The target was the chi subunit of DNA polymerase III from Thermithiobacillus: MAEATFYQLAETLSEEGRQLQAICRVIQKVYQVTGGAGVLCASAEAARTLDDLLWTFNQGSFVPHGLAPSDEPVCLATEVQALPPRRVLVLTVPTLPDDLAGFERVVDFILPDPEAVKAARRRYRALASRGYSLTLHPLPA

The starting design was a 66-residue minibinder: MSLKEIKKEVHSMMKNGESYEKIVALIDKWLAEKIKEHGPDAEPYKEVYQALLKEARIYQKKKEAQ

Modelled complex:
């Protein structure tokens, strides 16, 4: 059964930069535990921002990654079809893509902004209706 | 060379199959430059150095296992 984990960002993570750093911490964990990830980004600009930040979000971090097309363990793209085979799909998009391909696990984020919460509820319900086993984890500052 | 630049260069060397010794030589030189620039304030750079050295050792083990 495919699994989906929603990380609920703390209300105090109100600044975009801090939100992105928290997302990077989760991506690092996914890399360390599973060896890689496909990361779906909302735009080319968002992908470039995350690409840069994954090098620098923590002084000691080392998360090998690249923008699709890429053979790096962590690959960032704006289309699911552009991602190489990976165990985990990390969603940083407001709307769930129609096709999630064959990923074993989905990781998603709930930003504290009210509109982001509403969008995340729609993704949660959509994943549930597609048969995903869902869990919710807090993501502190 | 900035924090981002040294990390990217080490990663590039690994991608290109460069030897462990060359990677270590680069990060040794980078740390020496940071110590010279920052003196007693160089401690954060030593922490980055140790992280990069750990990654280089993992790379060496993987490469030797092939």

All structures and outcomes described here were model predictions, not experimental results.

The site centred on target W55 and the following loop, N58 to F62. From the binder's first helix, K7 hydrogen-bonded to the loop's backbone, H11 lay against target W55, F62, P64 and E72, and K4 and K15 formed flanking salt bridges. The third helix rested on target Q59, G60 and F62.

## Trial 1: K7I+A51D

Predicted affinity for K7I+A51D was compromised. Binder K7 had hydrogen-bonded to the backbone of target W55, N58, Q59 and S61, while binder A51 lay against target G60. The variant could not be placed reliably. Isoleucine cannot make those bonds, and aspartate adds charge at a close contact, so either swap could have been responsible.

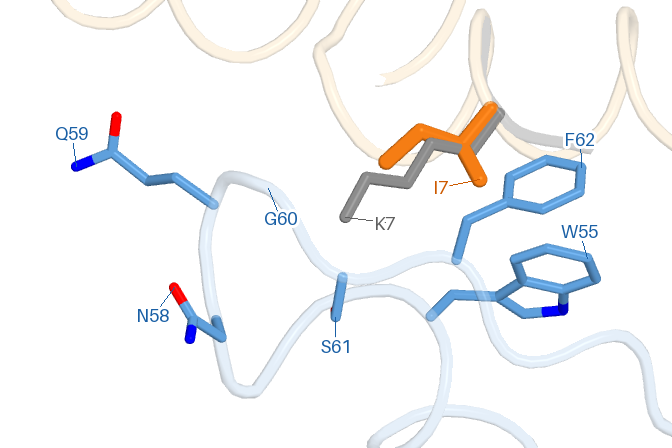
K7I overlaid on the earlier pose, with the old side chain gray, the new one orange, and target W55 and N58 to F62 blue. Dashes in these pictures mark polar contacts in a single prediction; the text goes by what most predictions agree on, which may be fewer bonds.

## Trial 2: V48T+E55Q

With V48T+E55Q, the binder was predicted to outperform the starting design, and it became the current lead. In the third helix, threonine replaced valine's packing against target Q59 with a hydrogen bond to its backbone, while glutamine stayed against target F62. Binder P44 also reached Q59, although binder V10 and M14 left F62. The two contributions were not separated.

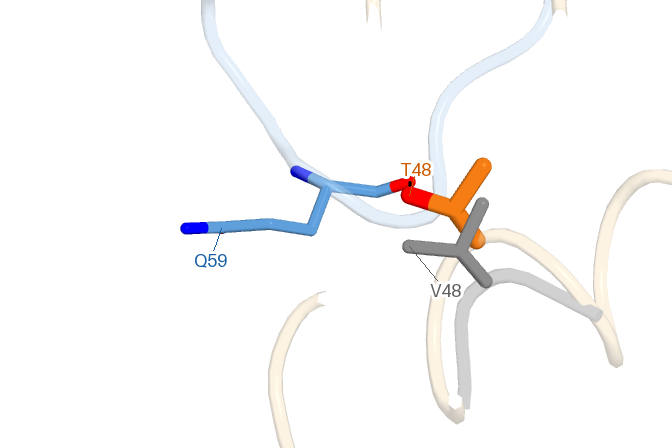
V48T beside target Q59.

## Trial 3: K15A

For K15A, the computed verdict was an impaired binder. Alanine could not supply the first helix's salt bridges to target D71 and E72, and no dependable pose emerged, suggesting that this charge pairing helped to position the binder.

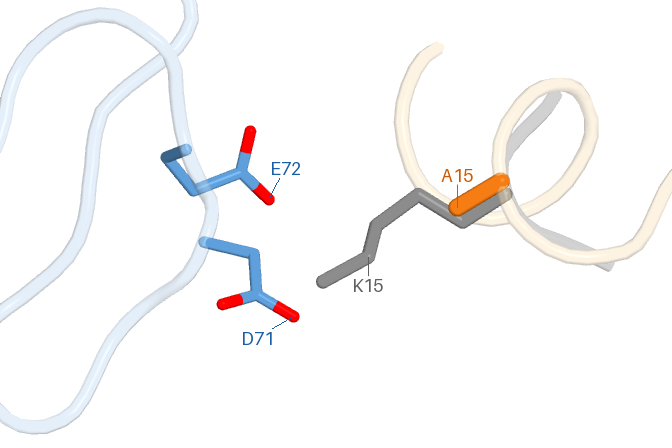
K15A with target D71 and E72.

## Trial 4: K4R+K7A

K4R+K7A greatly weakened predicted binding and left the pose uncertain. Arginine could in principle have preserved binder K4's salt bridge to target D52, whereas alanine could not replace binder K7's hydrogen bonds. K7A was therefore the likelier cause, though it was not tested alone.

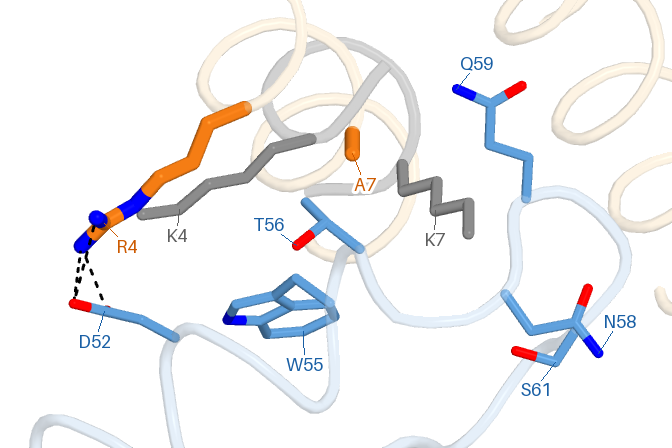
K4R+K7A among target D52, W55, T56, N58, Q59 and S61.

## Trial 5: L3Y+Q55E

The modelled effect of L3Y+Q55E was neutral, and neither swap was kept. Binder L3 had only grazed target Q59; tyrosine lay against target T56 and Q59 and hydrogen-bonded to the T56 backbone. Glutamate maintained the contact with target F62. The added contacts either mattered little or were offset by Q55E.

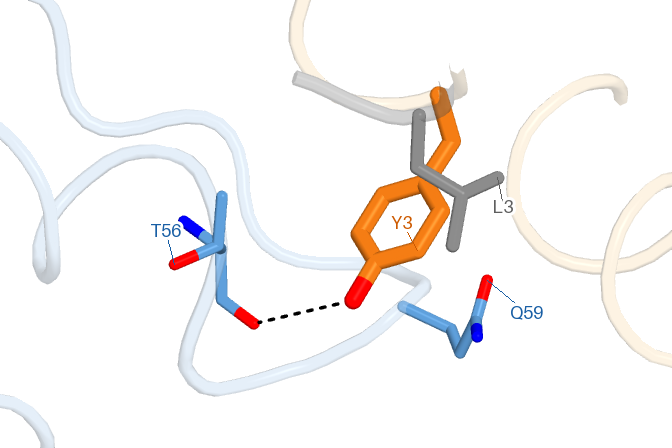
L3Y near target T56 and Q59.

## Trial 6: H11Y+T48L

Predicted affinity for H11Y+T48L was severely compromised, with no clear docking arrangement. Tyrosine may have been too large for the histidine's place among target W55, F62, P64 and E72, while leucine lacked the hydroxyl that had bonded to the target Q59 backbone.

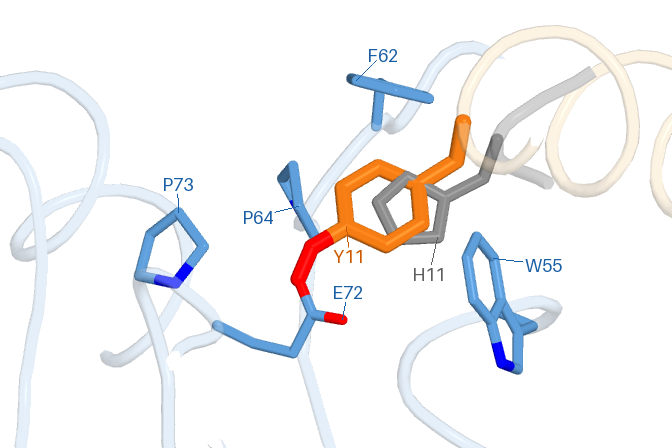
H11Y with target W55, F62, P64, E72 and P73.

## Trial 7: T48V+Q55R

With T48V+Q55R, the binder was predicted to fall far short of the current lead, and its placement was unresolved. Restoring valine removed the hydroxyl directed at target Q59, and arginine brought a long, charged side chain beside target F62. Both may have contributed.

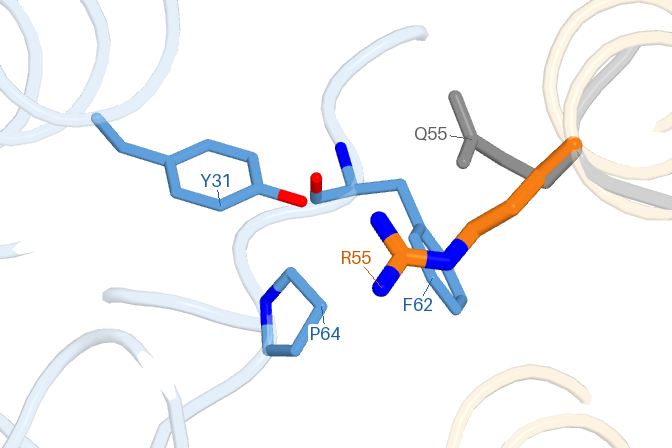
Q55R overlaid on the earlier pose, with target Y31, F62 and P64.

## Trial 8: E47Y

E47Y gave an equivalent binder in the predictions and was not retained. The third-helix glutamate had rested against target Q59, whereas tyrosine merely brushed target Q59 and G60. The glutamate's contact thus appeared dispensable.

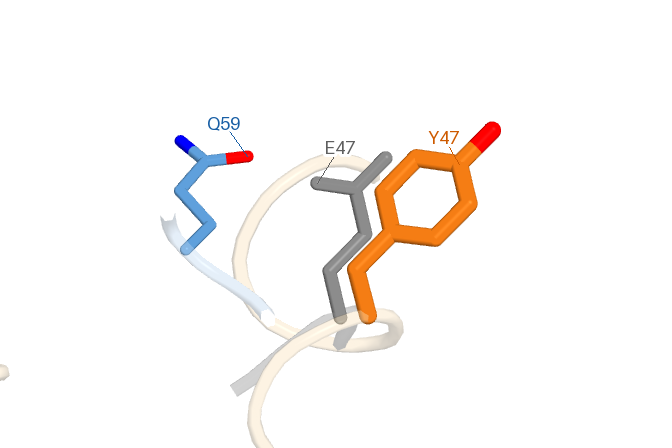
E47Y next to target Q59.

## Trial 9: A51R

A51R sharply weakened modelled binding. The binder's alanine had sat against target G60, and arginine yielded no trustworthy pose. Because glycine lets a neighbouring helix approach closely, there was probably no room for a long, charged side chain.

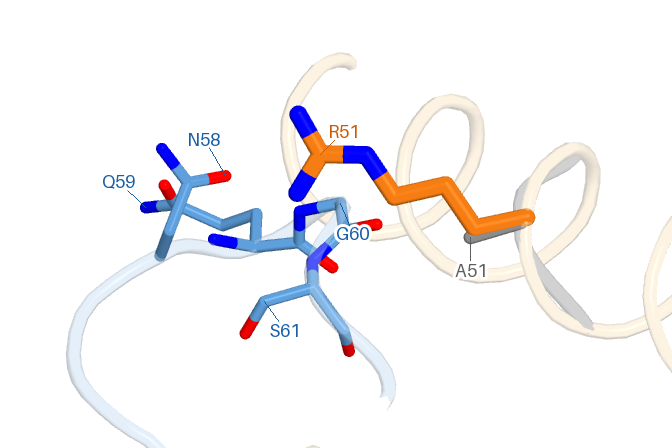
A51R overlaid on the earlier pose, with target N58 to S61.

## Trial 10: K8F+K15T

The predicted effect of K8F+K15T was strongly detrimental. Binder K8 had lain against target W55, and binder K15 had paired with target D71 and E72; the variant had no well-defined pose. The decline exceeded that for K15A, so phenylalanine or threonine may have added a cost beyond the lost salt bridges.

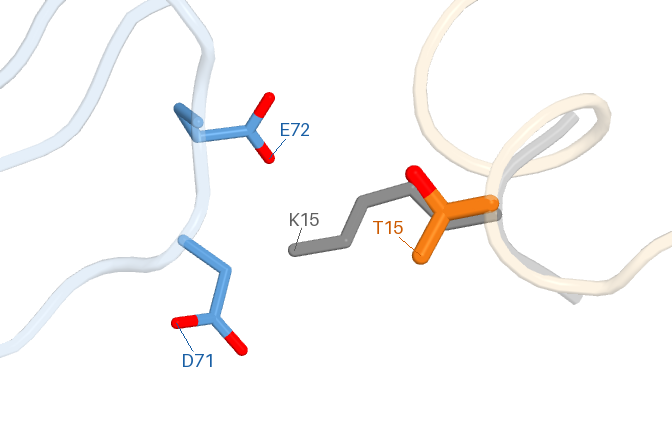
K15T beside target D71 and E72.

## Trial 11: T48N

Expected affinity for T48N was reduced, and the complex could not be modelled with confidence. Asparagine can also donate hydrogen bonds, so polarity alone seemed insufficient. Threonine's shorter reach probably suited the target Q59 backbone better.

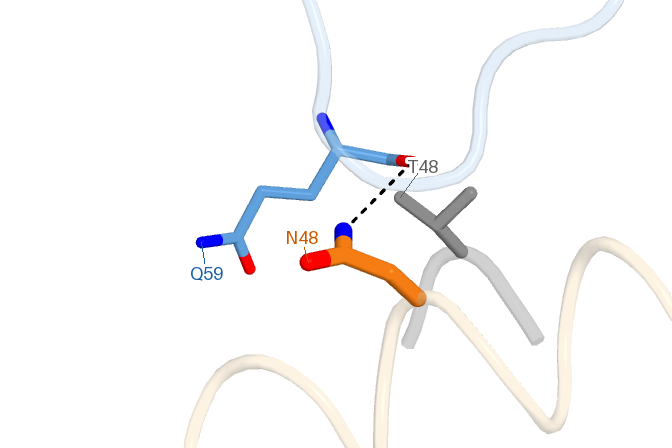
T48N with target Q59.

## Trial 12: K7E+Q55R

With K7E+Q55R, the binder was predicted to underperform the current lead by a wide margin, and no reliable pose was found. Glutamate would face the target backbone carbonyls that had accepted the lysine's hydrogen bonds, a probable repulsion. Arginine beside target F62 may have compounded the loss.

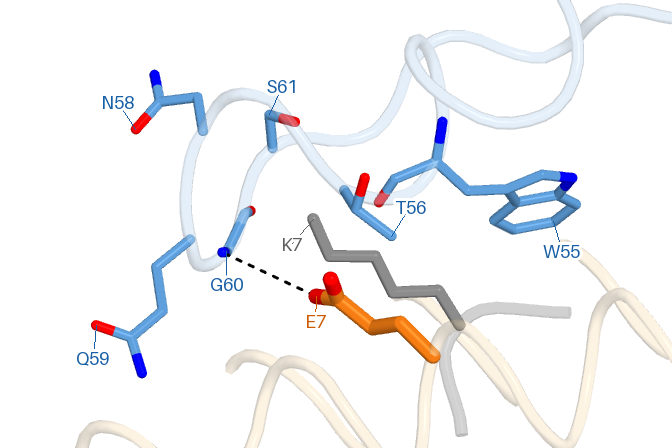
K7E among target W55, T56 and N58 to S61.

## Trial 13: H11L+E47L

For H11L+E47L, the computed verdict was an improved binder, and both swaps were carried forward. Binder L11 gave up histidine's hydrogen bond to target E72 but stayed against target F62 and P64, while binder L47 kept the contact with target Q59. Leucine may have suited the largely nonpolar surface opposite position 11, but no new contact explained the gain, and neither swap was isolated.

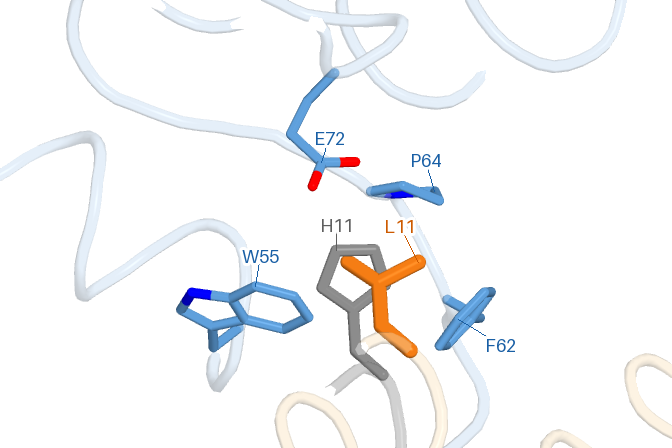
H11L with target W55, F62, P64 and E72.

## Trial 14: L3Q

L3Q left predicted binding about as it was, so the current lead stood. Glutamine exchanged leucine's packing against target Q59 for a hydrogen bond. As with tyrosine, an extra bond from this end of the first helix brought no evident advantage.

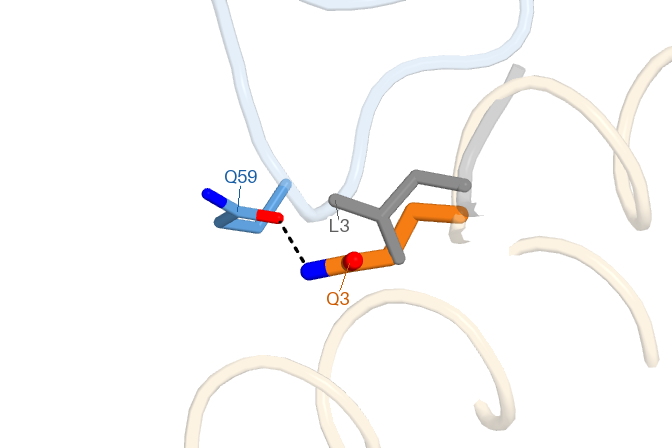
L3Q near target Q59.

## Trial 15: S12R+L52A

The modelled effect of S12R+L52A was favorable, and the pair entered the current lead. Binder position 12 made no persistent target contact before or after. Alanine still touched target F62, which regained binder V10 as binder L11 traded F62 for target E72. The smaller side chain may have let the helices settle differently, although a contribution from S12R could not be excluded.

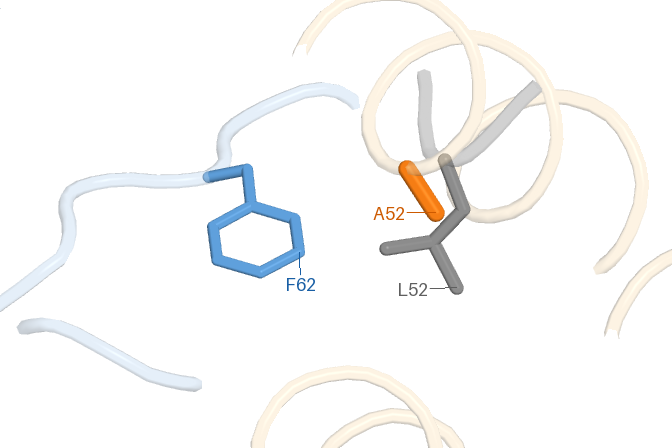
L52A beside target F62.

## Trial 16: Q55E

Predicted affinity for Q55E alone was compromised. In the current lead, binder Q55 now hydrogen-bonded to target Y31 and the target F62 backbone. Glutamate kept the Y31 bond and F62 packing but lost the backbone bond and the contact with target P64, probably because it lacks the amide's hydrogen-bond donor.

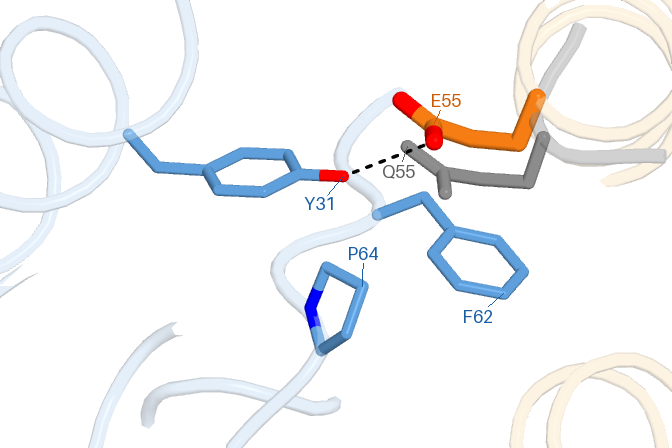
Q55E with target Y31, F62 and P64.

## Trial 17: T48I+Q55E

With T48I+Q55E, the binder was predicted to perform far below the current lead. Isoleucine lost threonine's hydrogen bonds to the target Q59 backbone and only skimmed target G60, while glutamate again lost the bond to the target F62 backbone. The steeper decline than with Q55E alone suggested that binder T48 mattered independently.

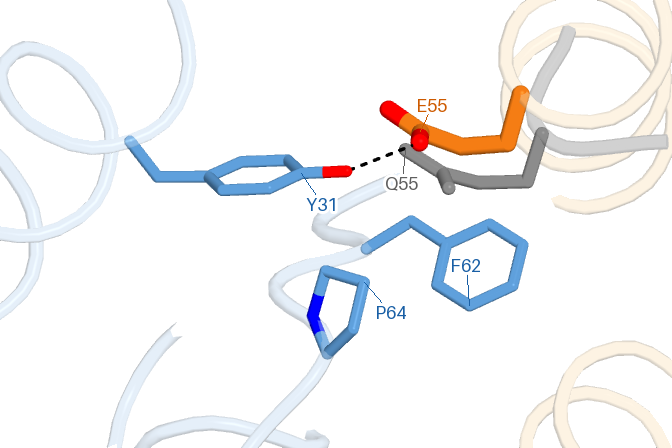
Q55E in the double variant, with target Y31, F62 and P64.

## Trial 18: K15R

K15R strengthened predicted binding and was kept. Lysine had bridged to target D71 and E72, whereas arginine paired only with E72, and binder L11 regained target F62. The guanidinium group may have offered better geometry, though the contacts did not fully explain the gain.

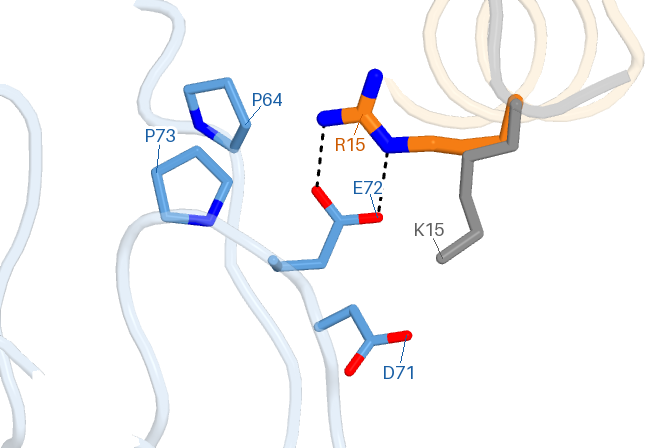
K15R with target P64, D71, E72 and P73.

## The final design and the target's preferences

The best design carried H11L+S12R+K15R+E47L+V48T+L52A+E55Q and was predicted to bind far better than the start: MSLKEIKKEVLRMMRNGESYEKIVALIDKWLAEKIKEHGPDAEPYKLTYQAALKQARIYQKKKEAQ

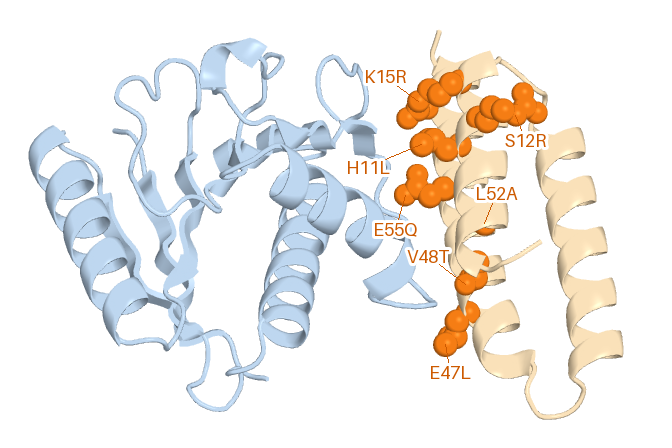
The final complex, with the target pale blue, the binder pale orange and side chains differing from the start as orange spheres.

The predictions favored a binder that hydrogen-bonded to the backbone of the target loop, using lysine at binder position 7, threonine at 48 and glutamine at 55. Around these, they favored modest nonpolar side chains: binder V10, L11 and A52 against target F62, binder L47 against target Q59, and binder A51 against target G60. Binder K8 covered target W55, and positive charges flanked the site, with binder K4 meeting target D52 and binder R15 meeting target E72. Binder positions 3 and 47 tolerated the changes tried.

Single swaps argued against removing the charge at binder position 15, or placing asparagine at 48, arginine at 51 or glutamate at 55. Combined swaps also disfavored, less conclusively, replacing binder K7, aromatic residues at 8 or 11, nonpolar residues at 48 and arginine at 55.